The target is a tetratricopeptide repeat protein from Streptomyces.

Target sequence: MAWIASERGDHYRLTGRHEEASAALRDCLSREPEDANSWAILGELHRLRGEYEEALRHLDHALSPSPDYGYAYAERARVYVALGRTEEARADLERSPTRDGS

Starting antibody Fv (VH and VL, each numbered sequentially): VH: DVKLVESGGGLVKLGGSLKLSCAASGFTFSKYWMSWVRQTPEKRLELVATISGYGGNKYHPDTMKGRFTISRDNAKNTLYLQMSSLKSEDTALYYCARARDPFSGALEYWGQGTTLTVSS VL: DVVMTQTPLSLPVSLGDPASISCRSSQSLEKSFGDTGLHWYLQKPGQSPKLLIYKASNRASGVPDKFSGSGSGTDFTLKISRVEAEDQGVYFCSQDKSLLPTFGGGTKLEIK

Folding the sequences together gives this model.
């Protein structure tokens, strides 16, 4: 059930329906708080809205249980760049999708 | 039954060091952000530090940065605050607190607090 | 830093009367997707703070419905419909718009 809400949230994100994406992803996380994909997508949504500290909160949750999740590292690097935290951004980029083959 | 018990407070000289502990039970400790919040003699509440559930991210106000370090041991269900270079303004009652949920910084559970007194 | 300003600082109230406490922030506490980063706590004499209202208007578990929160943006209000002796204490607002929450200075509610 929770994975259905996560997939629905990702489809809403991909089609630009950010409010509906957030609702579906939060539904998933209320039942499966360890779902790294949902955390990372919520982090991306907040980054796109310029809410960088909120994005970090969500991406930290994504990376805690899934330390090899390259998508989440790529998103966090973008947040660090926006915040001017260049060294943290560089460290995250070294662990992004090209390293994990996704 | 969520329970948070702080310990390690006491009387410390200016410039001294002290480590506070918070024993947690009744919930899955590693899933929650934990915070240290202090209450000054004037009764003001101030965030001292916060830490992510798996301990990868730690945040301190600029006024605490470099002097106070939050940490956690998830195997022992224990939150820590290492304090150094203590100043008189650090005299306060220190609370351990747990976030309500992952979507907000609302602190739902608070311990009884442990008192730090910094004397000259 | 997000500055939180509470008024009044002291609120003497007759038993059974309503009470209203104001909290104003230096920045909007609205987040995307309908979240509001404003919370209320009550600290009764000799006790630890207790979460009362989260996200501006949601009562925490076990909180009676005589407590209600409202407001948006930078202006928020906590209302108590009928004050009883057990409602005495210090009320704090706080924000979590940032990763480093800040608290209001508190409002001491007393039965006069």
């Amino acid at each position: 059930m929770a994975w259905i809400a996560s997939e629905r949230g990702d489809h809403y994100r991909l089609t630009g329906r950010h409010e509906e994406a957030s609702a579906a992803l939060r539904d998933c996380l209320s039942r499966e708080p360890e779902d790294a994909n949902s955390w990372a997508i919520l982090g991306e949504l907040h980054r796109l809205r310029g809410e960088y500290e909120e994005a970090l909160r969500h991406l930290d949750h994504a990376l805690s249980p899934s330390p090899d999740y390259g998508y989440a590292y790529a998103e966090r690097a973008r947040v660090y760049v926006a915040l001017g935290r260049t060294e943290e951004a560089r460290a995250d980029l070294e662990r992004s999708p090209t390293r994990d083959g996704s | 039954d969520v329970k948070l018990v702080e310990s390690g407070g006491g009387l410390v000289k200016l410039g001294g060091s002290l480590k506070l502990s918070c024993a947690a039970s009744g919930f899955t400790f590693s899933k929650y952000w934990m915070s240290w919040v202090r209450q000054t003699p004037e009764k003001r509440l101030e965030l001292v530090a916060t830490i992510s559930g798996y301990g990868g991210n730690k945040y301190h106000p600029d006024t605490m940065k470099g002097r106070f370090t939050i940490s956690r041991d998830n195997a022992k269900n224990t939150l820590y605050l290492q304090m150094s270079s203590l100043k008189s303004e650090d005299t306060a009652l220190y609370y351990c607190a747990r976030a309500r949920d992952p979507f907000s910084g609302a602190l739902e559970y608070w311990g009884q607090g442990t008192t730090l007194t910094v004397s000259s | 830093d997000v500055v939180m300003t509470q008024t009044p600082l002291s609120l003497p109230v007759s038993l059974g009367d309503p009470a209203s406490i104001s909290c104003r922030s230096s920045q909007s506490l609205e987040k995307s997707f309908g979240d509001t980063g404003l919370h209320w706590y009550l600290q009764k004499p000799g006790q630890s703070p207790k979460l009362l209202i989260y996200k501006a208007s949601n009562r925490a578990s076990g909180v009676p419905d005589k407590f209600s929160g409202s407001g948006s943006g930078t202006d928020f209000t906590l209302k108590i419909s009928r004050v009883e002796a057990e409602d005495q204490g210090v009320y704090f607002c706080s924000q979590d718009k940032s990763l480093l929450p800040t608290f209001g200075g508190g409002t001491k509610l007393e039965i006069k």

All structures and binding outcomes described here come from computation, not experiment.

Design 1 pairs VH F103P with VL F33N. VH Phe103 rests against target Arg26, Leu29 and Trp39, while VL Phe33 nestles among target His18, Glu19, Ser22, Leu45, His46 and Arg49. The pair is predicted to diminish binding, so the starting Fv remains the incumbent. No reliable pose emerges, but losing two aromatic rings probably costs packing against the target's helices.

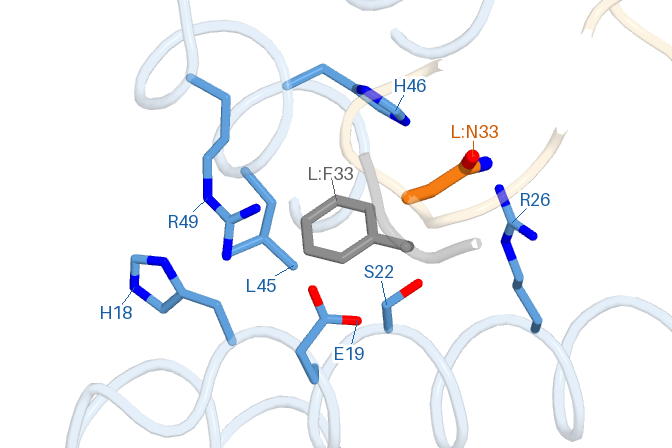
VL F33N, overlaid on the earlier pose near target His18, Leu45 and His46, with the old side chain gray, the new one orange and target residues blue. Throughout, dashed lines are the polar contacts of just the one model drawn; a bond that most other predictions lack is treated as absent in the text.

Design 2 combines VH F103W with VL D35W, D96Y and S98E. Besides the ring against target Trp39, it alters VL Asp35, salt-bridged to target Arg26, and VL Asp96 and Ser98, which graze target Arg57. It ranks lower. Its placement is uncertain, leaving added bulk and the lost salt bridge as possible causes.

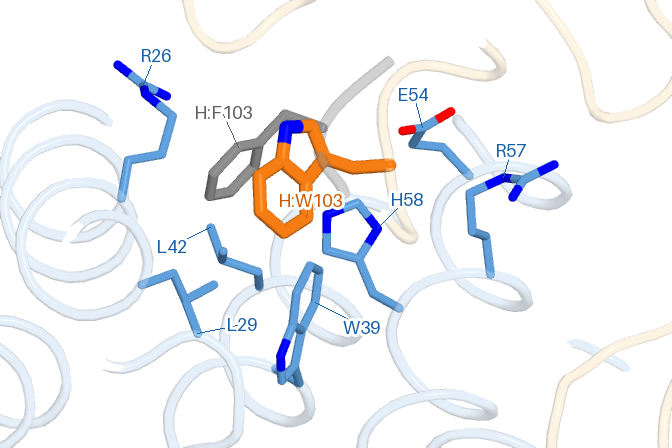
VH F103W beside target Arg26, Leu29 and Trp39.

Design 3 makes VH W33S, N57Q and F103L, plus VL S32Y. VH Trp33 and Asn57 hydrogen-bond to target His61 and Asp60 respectively, VH Phe103 meets target Trp39, and VL Ser32 hydrogen-bonds to target Arg49 and Glu51. These replacements are expected to hurt. New contacts cannot be assigned, though several hydrogen bonds are put at risk together.

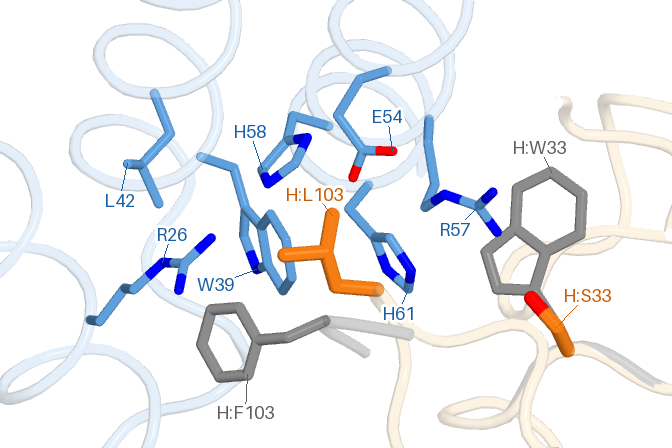
VH F103L and W33S, overlaid on the earlier pose near target Trp39 and His61.

Design 4 joins VH W33R to VL S32T, F33H and L99N. VH Trp33 lies against target His61, VL Ser32 and Phe33 against target Arg49, and VL Leu99 against target Arg57. The modelled interface deteriorates and has no dependable geometry. Trading three hydrophobic side chains for polar ones may weaken packing.

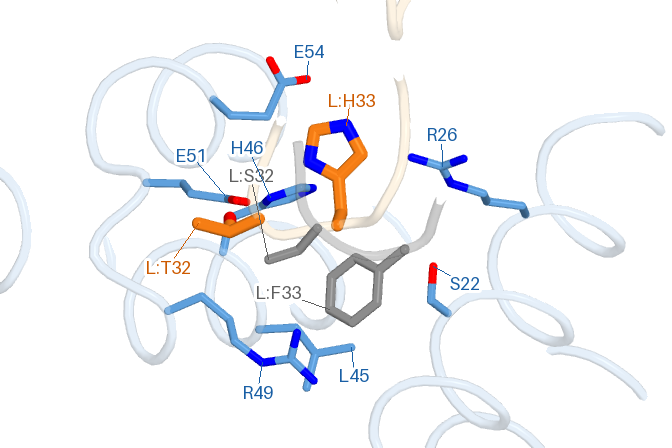
VL F33H and S32T, overlaid on the earlier pose near target His46, Arg49 and Glu51.

Design 5 tries VL S32Q and K97H. The serine hydrogen-bonds to target Arg49 and Glu51, whereas the lysine only brushes target Glu53. The result is expected to be a weaker binder. Its pose is unresolved, but glutamine may be too long to reproduce serine's close-range bonds.

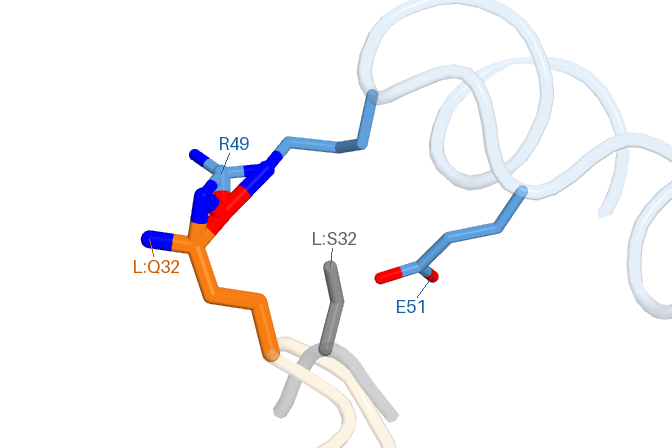
VL S32Q with target Arg49 and Glu51.

Design 6 carries VH Y54S and F103Y with VL S32Y and F33L. VH Tyr54 leans on target Ser64 and Pro65, VH Phe103 on target Trp39, and both VL residues on target Arg49. It ranks below the incumbent. Without a trustworthy structure, the cause cannot be traced to any one replacement.

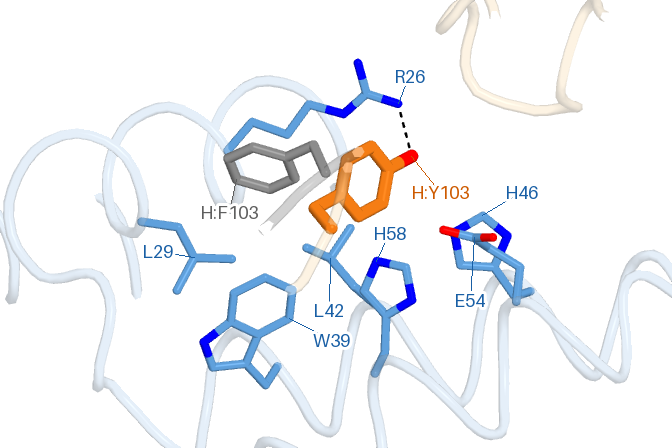
VH F103Y near target Arg26, Leu29 and Trp39.

Design 7 introduces VH Y59I and F103I. The tyrosine, in CDR-H2, hydrogen-bonds to target Asp60, and the phenylalanine, in CDR-H3, contacts target Arg26, Leu29 and Trp39. Together they are predicted to boost binding, and this becomes the incumbent. VH Ile103 keeps target Trp39 but now meets target Arg57, His58 and His61, and VH Pro102 also settles against that last histidine. VH Ile59 merely skims target Arg85. A compact, branched side chain at VH 103 plausibly seats the loop better, although neither replacement is tested alone.

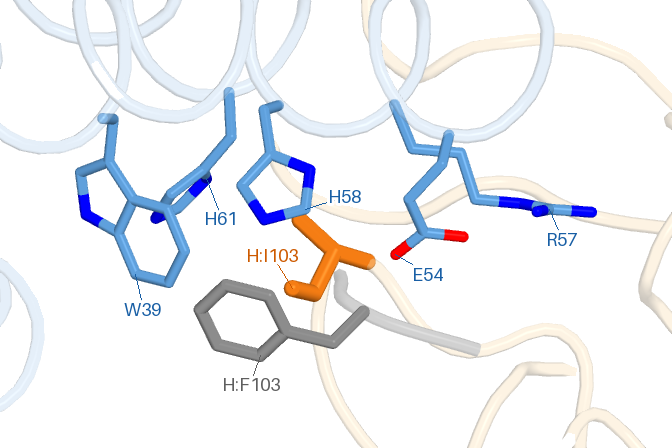
VH F103I among target Trp39, Arg57, His58 and His61, with the old binder overlaid on the new pose.

Design 8 applies VL F33K and L99V. VL Phe33 occupies its usual niche, with a backbone hydrogen bond to target Arg26, and VL Leu99 touches target Glu53. The modelled interface deteriorates sharply. No credible pose is found, but lysine would bring a positive charge into a partly nonpolar site bordered by arginines, a likely penalty.

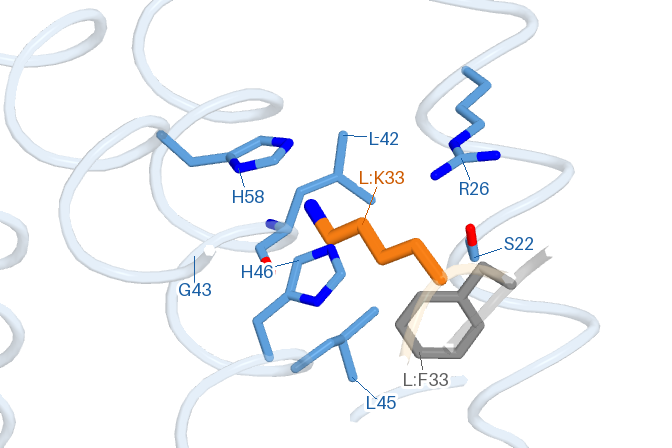
VL F33K, overlaid on the earlier pose near target Arg26, Leu45 and His46.

Design 9 couples VH N57M with VL F33L. The asparagine hydrogen-bonds to target Asp60 and Arg85, and the phenylalanine sits against target Leu45, His46 and their neighbors. Binding is predicted to diminish. The new contacts are unknown, though methionine cannot replicate the amide's bonds and leucine may underfill the ring's space.

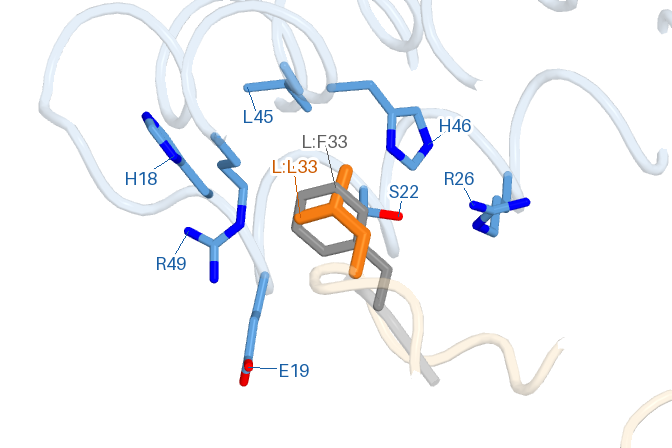
VL F33L amid target His18, Leu45, His46 and Arg49.

Design 10 brings VH Y54G and VL S98T. The tyrosine contacts and hydrogen-bonds to target Ser64, while the serine's backbone bonds to target Arg57. This design ranks higher and takes over as incumbent. VL Thr98 preserves the backbone bond, and VH Gly54 makes only glancing contact with target Asp60. The contacts do not explain the gain; glycine may let CDR-H2 relax.

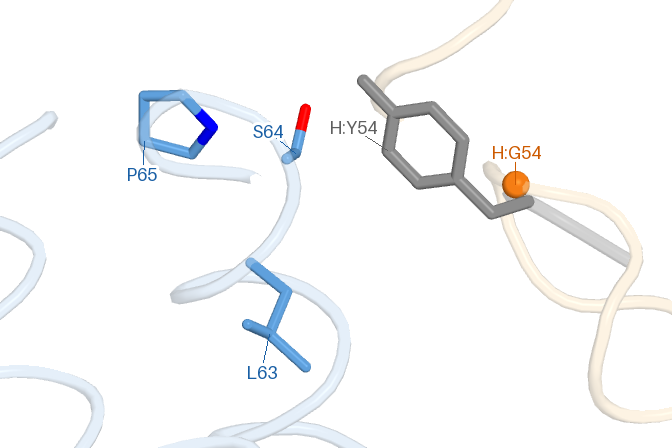
VH Y54G beside target Leu63, Ser64 and Pro65.

Design 11 tests VH I103W and VL D96E. The isoleucine fits against target Trp39, Arg57, His58 and His61, and the aspartate holds target Arg57 by a salt bridge and a backbone hydrogen bond. The change is expected to hurt. VH Trp103 retains only target Trp39, while VL Glu96 keeps the salt bridge but approaches the like-charged target Glu54. Hydrogen bonds from VH Asn57 to target Tyr80 and from VL Thr98 to target Arg57 disappear. Both new side chains may be too large for their sites.

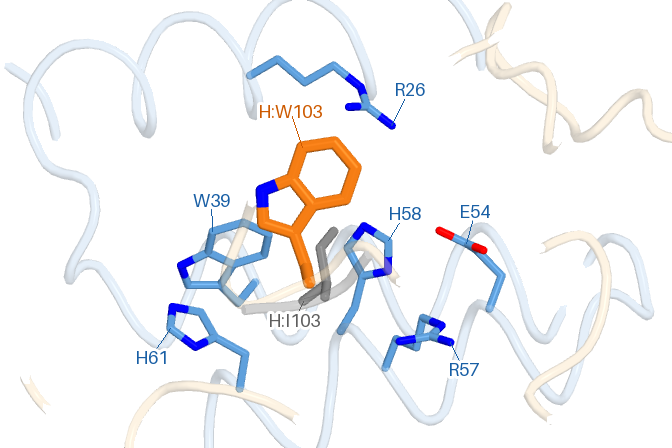
VH I103W near target Trp39, Arg57, His58 and His61.

Design 12 makes VH S30R and VL K31G. The serine hardly reaches target Ser64; the lysine forms a salt bridge with target Glu54, though it also lies near target Arg57. A much weaker binder is expected. The pose is indeterminate, but losing the salt bridge may outweigh any relief of repulsion from the target's arginine.

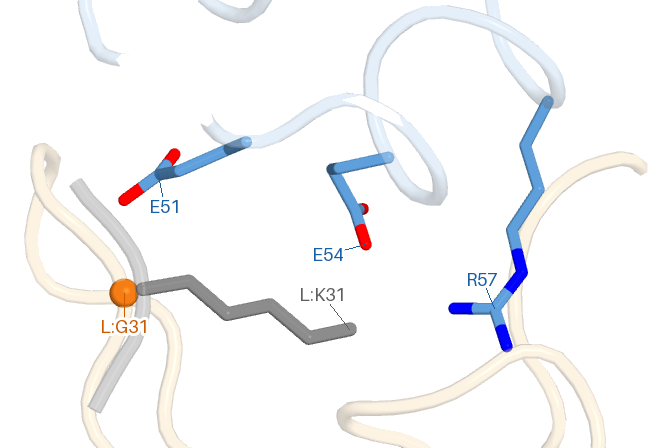
VL K31G with target Glu51, Glu54 and Arg57.

Design 13 combines VH S52R, at a serine grazing target Asp60, with VL D96Q, at the aspartate paired with target Arg57. It ranks far lower and yields no convincing pose. Glutamine forfeits the charge pairing, and arginine may crowd CDR-H2 despite the acid nearby.

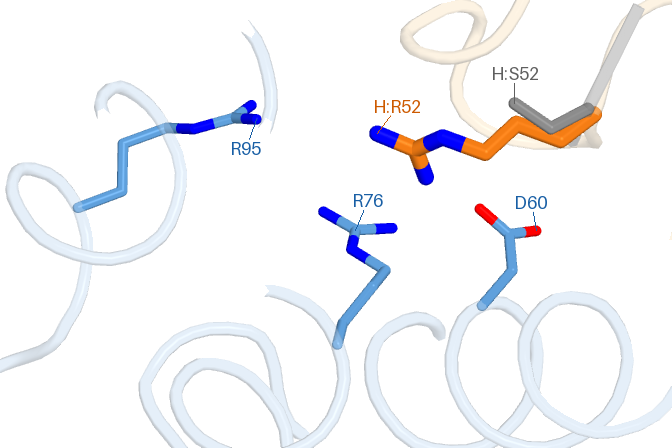
VH S52R, overlaid on the earlier pose near target Asp60 and Arg76.

Design 14 pairs VH G105D with VL F33M. The glycine lightly touches target Arg57, and the phenylalanine fills the niche around target Leu45 and His46. Predicted binding diminishes greatly. No firm structure shows why, but methionine lacks the ring's flat face, and aspartate could strain CDR-H3.

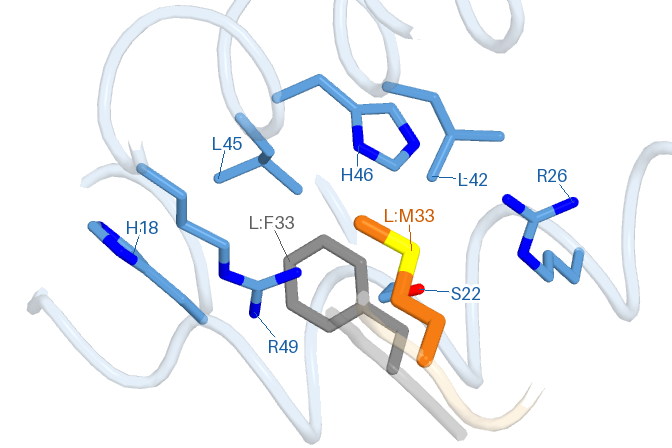
VL F33M among target His18, Leu45, His46 and Arg49.

Design 15 makes VH W33Q, G53S, G55E and I59Y. In the incumbent, VH Trp33 only skims target Arg57 and Asp60, VH Gly53 and Ile59 brush target Asp60 and Arg85 respectively, and VH Gly55 has no steady partner. The modelled interface improves, and all four are kept. VH Ser53 hydrogen-bonds to target His61, and the restored VH Tyr59 to target Asp60. VH Gln33 makes no lasting contact, and VH Glu55 just reaches target Pro67. VH Asn57 loses its packing against target Tyr80 and its bond to target Arg85, a cost the new hydrogen bonds plausibly outweigh.

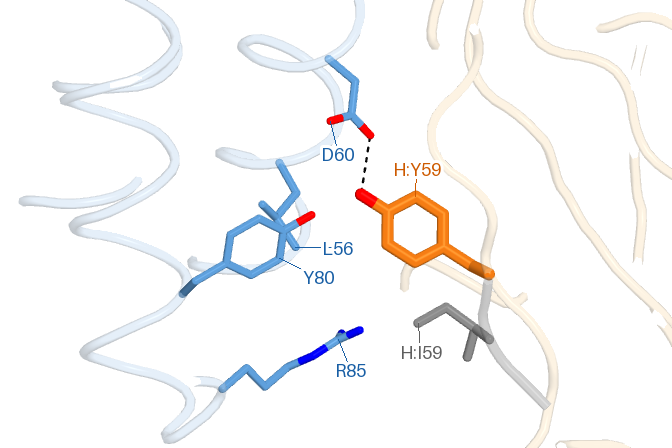
VH I59Y near target Leu56, Asp60, Tyr80 and Arg85.

Design 15 is the best overall and ranks far above the start, with moderate confidence in its predicted interface. It carries VH W33Q, G53S, Y54G, G55E and F103I, and VL S98T.

Final sequence: VH: DVKLVESGGGLVKLGGSLKLSCAASGFTFSKYQMSWVRQTPEKRLELVATISSGEGNKYHPDTMKGRFTISRDNAKNTLYLQMSSLKSEDTALYYCARARDPISGALEYWGQGTTLTVSS VL: DVVMTQTPLSLPVSLGDPASISCRSSQSLEKSFGDTGLHWYLQKPGQSPKLLIYKASNRASGVPDKFSGSGSGTDFTLKISRVEAEDQGVYFCSQDKTLLPTFGGGTKLEIK

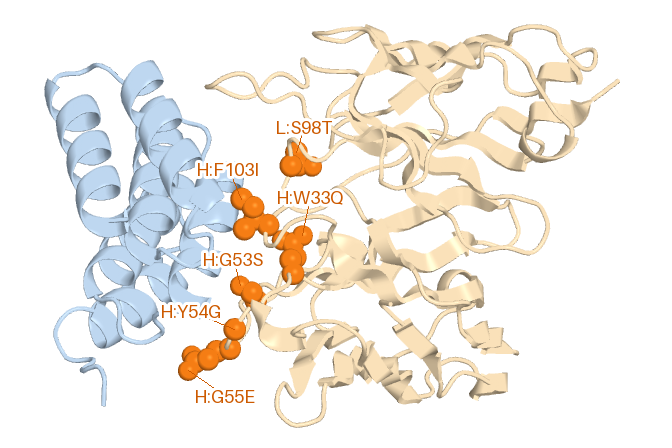
The whole final complex, with the target pale blue, the binder pale orange and side chains that differ from the start as orange spheres.

Against this target, the predictions favor two differently shaped hydrophobic anchors. One is phenylalanine at VL 33, in the niche formed by target His18, Glu19, Ser22, Leu45, His46 and Arg49. The other is isoleucine at VH 103, against target Trp39, Arg57, His58 and His61, supported by VH Pro102.

Around these, they favor complementary charges: VL Lys31, Asp35 and Asp96 opposite target Glu54, Arg26 and Arg57, respectively. They also favor a small hydroxyl at VL 32 for target Arg49 and Glu51, and a CDR-H2 rich in hydrogen bonds, with VH Ser53 reaching target His61, the VH Gly54 backbone reaching target Ser64, and VH Asn57 and Tyr59 sharing target Asp60.

The changes to avoid appear to be replacing VL Phe33, enlarging VL Ser32, putting tryptophan at VH 103 and removing the salt bridges. Every design alters several residues at once, so each single-position preference remains an inference.